Researcher: The target is DEBR0S3_03488g1_1, a Brettanomyces protein, or possibly one domain of it. The site is mostly helical and mixes nonpolar and charged side chains.

The target sequence is MLFLAPIHVIIYGFDLGSSSFHSFVASIAALKTLKRRDFGNFQHKVFPYQFLTQTIAPGLLALTAPYTLTPVGVSLLATSSIGGLLNLLWARPKCDEIKRKRNFIIDNVYGGDDDKGMESDDCKPLNKEFMKYHRWSLFFNMASIVSITAYSWVLSNGFLSLRK

The starting minibinder, 86 residues long, is MSVKETIFELFEIKFDLHDLAMYTMDEDLMKLANGTVFAVAAIFFGPDNDEEAEKILERFKRRVRRKLRRKAKEDPRAKELLEKLE

Predicted starting complex, target first:
Amino acid sequence: MLFLAPIHVIIYGFDLGSSSFHSFVASIAALKTLKRRDFGNFQHKVFPYQFLTQTIAPGLLALTAPYTLTPVGVSLLATSSIGGLLNLLWARPKCDEIKRKRNFIIDNVYGGDDDKGMESDDCKPLNKEFMKYHRWSLFFNMASIVSITAYSWVLSNGFLSLRK
Amino acid sequence: MSVKETIFELFEIKFDLHDLAMYTMDEDLMKLANGTVFAVAAIFFGPDNDEEAEKILERFKRRVRRKLRRKAKEDPRAKELLEKLE
């Protein structure tokens, strides 16, 4: 079990680090530097990896914990994993589907003019629907990040208990 | 306003700001939307006190209104959100 301790720490660091860096740093940088279509494409390529990590890493943490998990620890890992799973299988795919429909309209009706197409009567209902699923996606991502961050307390206490 | 109601209002403000930031591709609005995490944390780990929670919310809303006033000069969606926060 003790040989799994470094692995447990690496998995934790990757899950928390990758999800928080993408959510709070990379996404902001992309918003500043990319046009709307390119920003959407960037997020479409990166988010599946983040949500997959958020889904699987808590399970790997449970399997590699060198200490006994408390009920709180199990609950935090489960909450984080469920948030990742709902994003991976439901909220984010819905967002991407709506973006594809908007891009089809923009490309075929408005000549690829994102600004004109996004303000069109054809795209307004889609924008509203996108915002609905996007808010669910944000909620699940925040729940996952908050839960895995709180797990740092469980991890720290667990490792400190091993010194005895 | 209760602590629970205050936290729900903070989430609603975050979501409204995030939607506007995504629609306008505005990094300053996105940073502001992400700032709600600090306000929620301050309420959650602070005293369970309706007055203190409401004070934190009003401090955050004041910052949001200030930023939106600048953006509202050029974007009617920012003006609409500013009026909602009034």

How are swaps in the binder judged?

Modeller: Each round is compared with the baseline, the best design so far. All structures and effects on binding are computed, not measured.

Researcher: What does F11W do in helix 1?

Modeller: It ranks about the same, so the baseline stays. Both Phe11 and Trp11 rest against target Met142, and the larger ring finds no new partner.

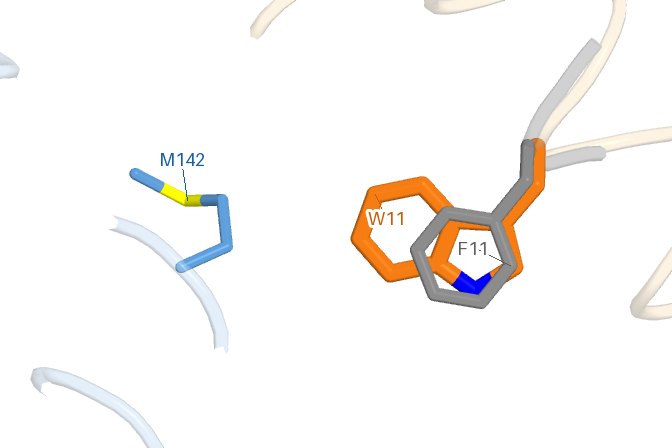
F11W is shown with the old side chain gray, the new one orange and target Met142 blue. These views use one predicted model apiece and draw its polar contacts as dashes; some don't hold up in repeat predictions, and the text doesn't count them.

Researcher: And F15E, one turn along?

Modeller: It ranks worse and is dropped. Phe15 lies against target Arg135 and Leu138. Glutamate forms a salt bridge with Arg135 but loses Leu138, suggesting that nonpolar coverage is worth more here than another charge pair.

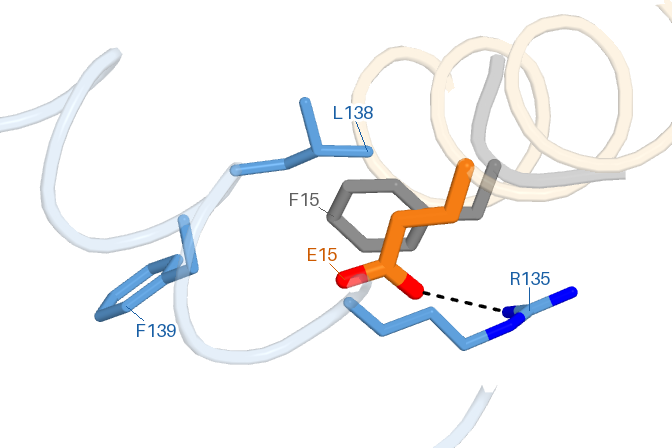
F15E is shown beside target Arg135, Leu138 and Phe139.

Researcher: What about K4L+K14G+M22P+P47I?

Modeller: That combination is far inferior by the score and is discarded. In the baseline, Lys14 touches target Met142 and Met22 meets target Phe39 and His134, while Lys4 and Pro47 lack lasting contacts. The variant cannot be placed reliably. Glycine and proline could disrupt helix 1, but no single swap can be blamed.

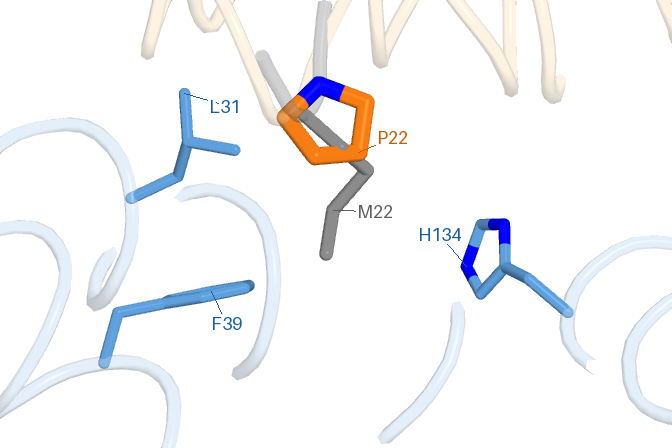
M22P is shown with target Leu31, Phe39 and His134.

Researcher: How does A41E fare in helix 2?

Modeller: It is predicted to stabilize the complex and joins the baseline. Ala41 has no consistent partner, whereas Glu41 reaches target Val146. No salt bridge appears, so the benefit may come from length rather than charge.

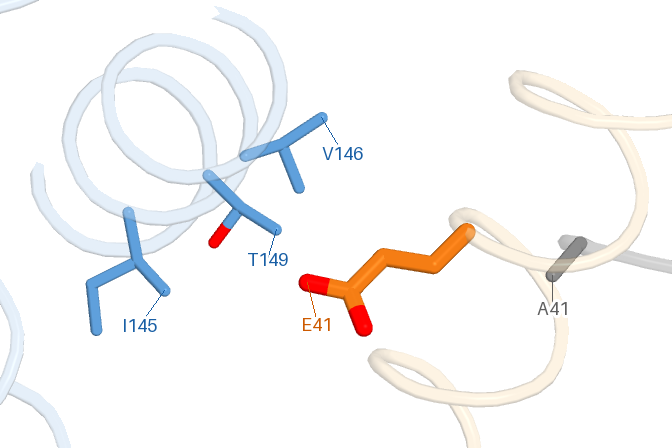
A41E is shown near target Ile145, Val146 and Thr149.

Researcher: And R62E in helix 3?

Modeller: The ranking is essentially unchanged, and Arg62 stays. Neither side chain engages the target steadily. Elsewhere, binder Phe44 loses contact with target Val146 at no evident cost.

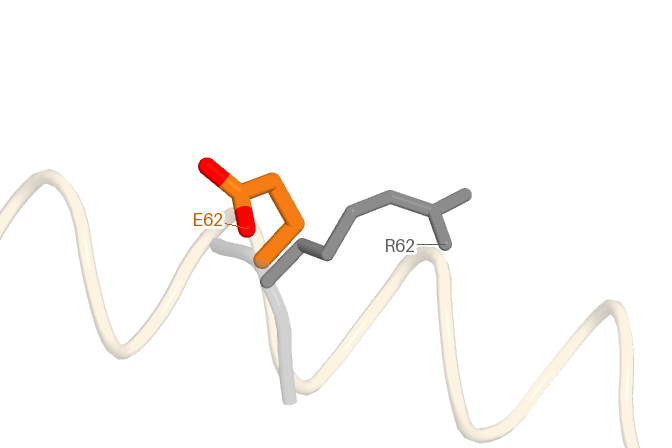
R62E is shown with no target residue close enough to draw.

Researcher: What happens with F45N in helix 2?

Modeller: It is predicted to diminish binding and is set aside. Phe45 sits against target Thr149, Ala150 and Trp153. Asparagine holds none of these contacts, probably being too short and polar for this largely nonpolar patch.

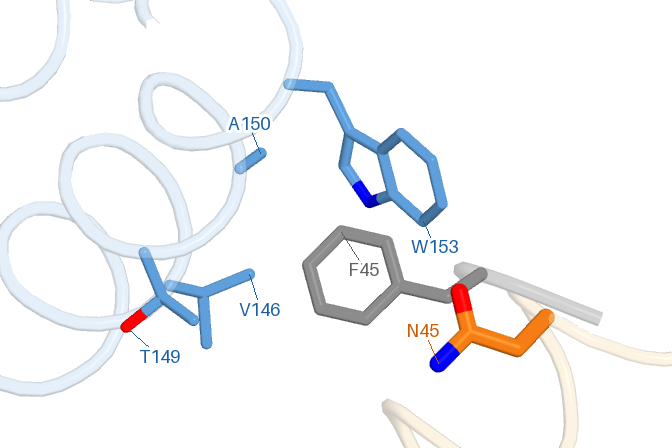
F45N is shown with target Val146, Thr149, Ala150 and Trp153.

Researcher: What about E12Y+D26Y+N34F+F45Y?

Modeller: It ranks far worse, so the baseline stands. Beforehand, Glu12 and Asp26 only graze target Arg135 and Leu31 respectively, Asn34 meets target Phe24, and Phe45 covers its patch. The variant has no dependable bound arrangement, so contacts cannot identify the cause.

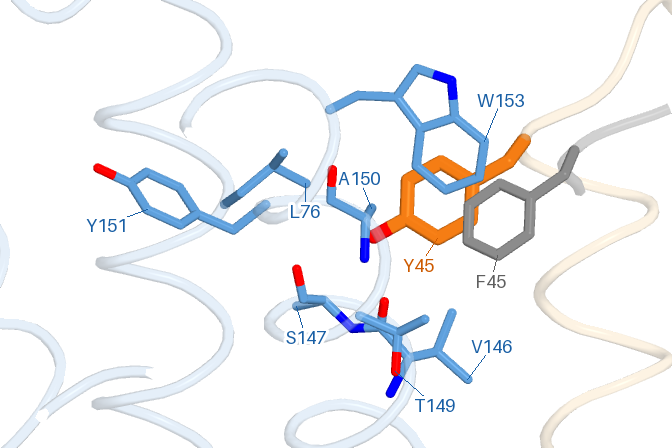
F45Y is shown with the variant laid onto the earlier design's pose, near target residues including Leu76, Val146, Ala150 and Trp153.

Researcher: And F45Y alone?

Modeller: It comes out about level, and Phe45 stays. Tyrosine keeps the contact with target Ala150 and trades those with Thr149 and Trp153 for hydrogen bonds to the backbone of Val146 and Ala150. These changes may offset each other. By itself, this swap does not explain the previous round's drop.

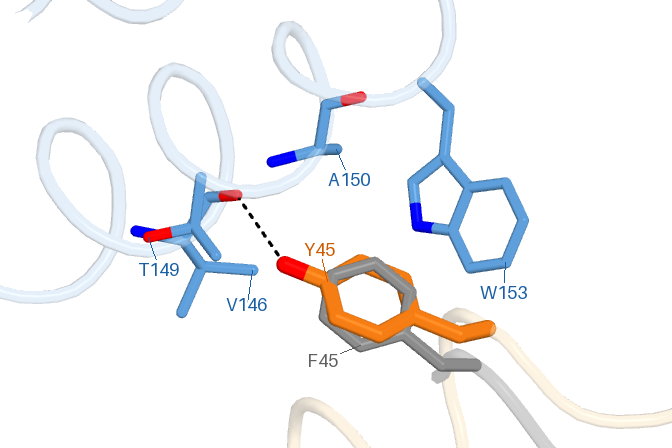
F45Y is shown beside target Val146, Thr149, Ala150 and Trp153.

Researcher: What does D19E do in helix 1?

Modeller: It makes little difference to the ranking and is not kept. Either acid touches target Met131 and forms a salt bridge with Arg135. The longer glutamate also leans on Arg135, apparently adding little to the charge pairing.

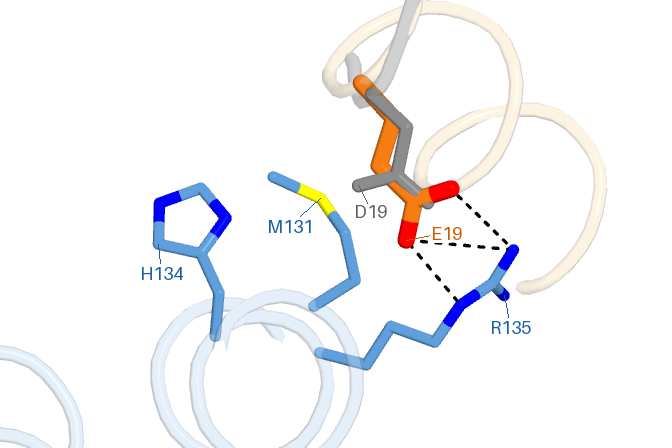
D19E is shown with target Met131, His134 and Arg135.

Researcher: And M25Y, in the loop after helix 1?

Modeller: It roughly ties the baseline, so Met25 remains. Methionine contacts target Leu31, Arg36 and Phe39. Tyrosine keeps those and adds Leu34 and Lys35, hydrogen bonding to their backbone. The contacts do not explain why this brings no gain.

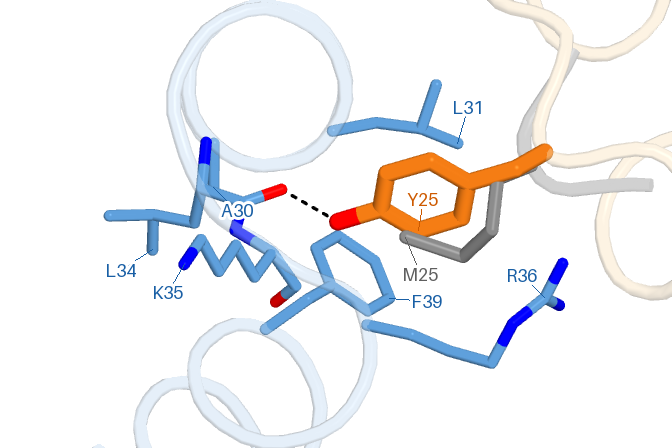
M25Y is shown among target Ala30, Leu31, Leu34, Lys35, Arg36 and Phe39.

Researcher: How does K14Y fare in helix 1?

Modeller: This variant is expected to be a stronger binder and becomes the baseline. Lys14 touches only target Met142, while Tyr14 spans Leu138 as well. A broad ring plausibly covers these nonpolar neighbours better than a flexible, charged chain.

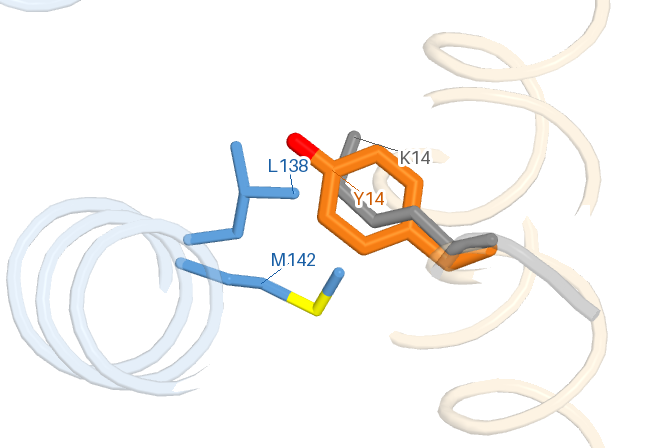
K14Y is shown beside target Leu138 and Met142.

Researcher: What about F11L+G35A+F45V+E74T?

Modeller: It is superior by the score, and all four swaps carry forward. Leu11 retains the contacts with target Phe139 and Met142 that Phe11 makes by this stage. Val45 keeps target Ala150 and Trp153 but loses Thr149, while binder Phe44 gains target Leu76. Positions 35 and 74 have no persistent target contact before or after. Alanine might steady helix 2, but the credit belongs to the set.

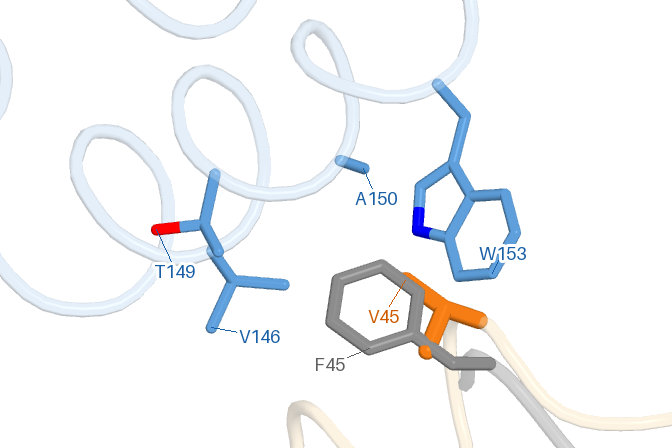
F45V is shown with target Val146, Thr149, Ala150 and Trp153.

Researcher: And V37S in helix 2?

Modeller: It is predicted to destabilize the complex, so Val37 stays. Valine bridges target Phe24 and Met142, while the smaller, polar serine retains only Phe24. A salt bridge appears between binder Glu27 and target Lys32, but seemingly cannot repay the lost packing.

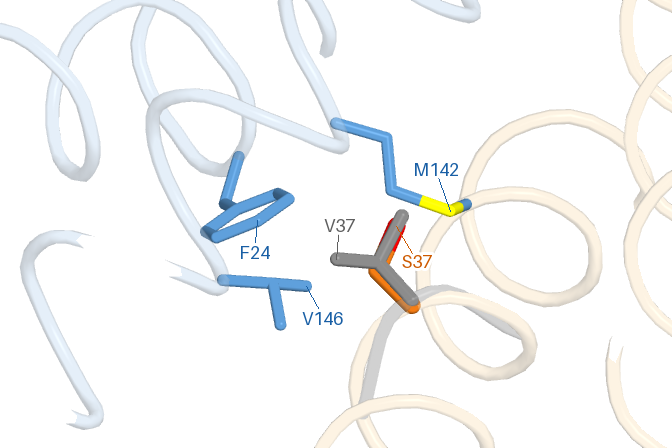
V37S is shown near target Phe24, Met142 and Val146.

Researcher: What does Y14L do?

Modeller: It ranks worse and is not adopted. Leucine loses tyrosine's contact with target Leu138 and only brushes Met142. Being nonpolar appears insufficient here without the ring's reach and shape.

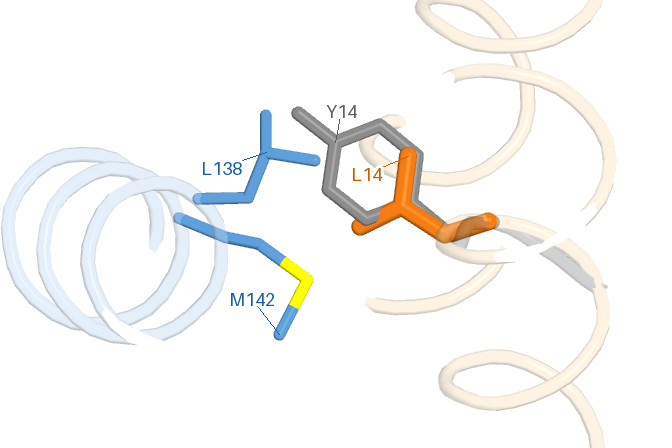
Y14L is shown with target Leu138 and Met142.

Researcher: And Y14K, restoring the starting residue?

Modeller: That variant is expected to be a far weaker binder, so Tyr14 stays. Lysine keeps target Met142 but loses Leu138, again pointing to the ring's coverage. Other shifts may contribute: binder Val45 loses target Ala150, and binder Glu27 loses target Ile28 while gaining a salt bridge with Lys32.

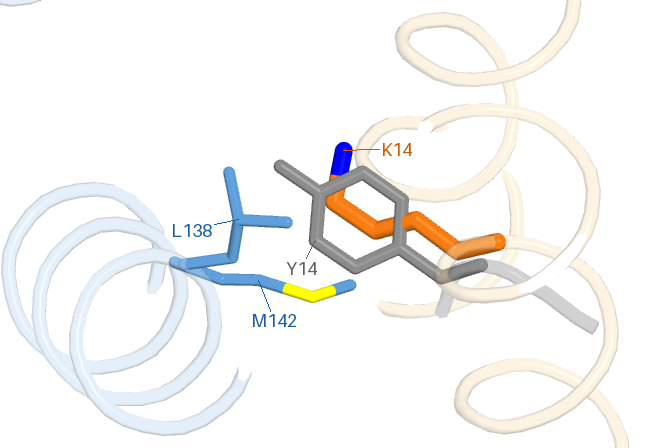
Y14K is shown beside target Leu138 and Met142.

Researcher: Which design is best overall?

Modeller: The one carrying F11L+K14Y+G35A+A41E+F45V+E74T. It ranks far better than the start, and its interface is predicted with confidence.

Its sequence is MSVKETIFELLEIYFDLHDLAMYTMDEDLMKLANATVFAVEAIFVGPDNDEEAEKILERFKRRVRRKLRRKAKTDPRAKELLEKLE

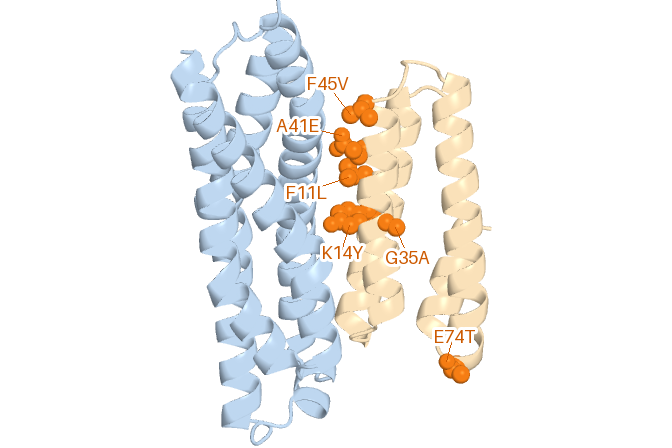
The whole final complex is shown with the target pale blue, the binder pale orange and side chains that differ from the start as orange spheres.

Researcher: What does this target want from a binder?

Modeller: The predictions favor broad coverage of target Leu138, Met142 and Phe24. The clearest support is for aromatic rings at binder positions 14 and 15 and nonpolar valine at 37. Position 11 accepts several bulky nonpolar residues. At 41, glutamate, which reaches target Val146, is preferred to alanine. Position 45 appears to need a side chain that packs near target Ala150, such as phenylalanine, tyrosine or, within its combination, valine.

Around this core, the modelled interface pairs binder Asp16 and Asp19 with target Arg135, hydrogen bonds binder Tyr23 to target Glu119, and sets binder Met22 and Met25 against target Phe39. Larger residues at 19 and 25 add contacts without a clear predicted gain.

The predictions disfavor lysine or leucine at 14, and polar replacements that give up packing at 15, 37 or 45, even when a salt bridge appears. Glycine and proline within helix 1 also look risky, though that evidence comes only from a combined round.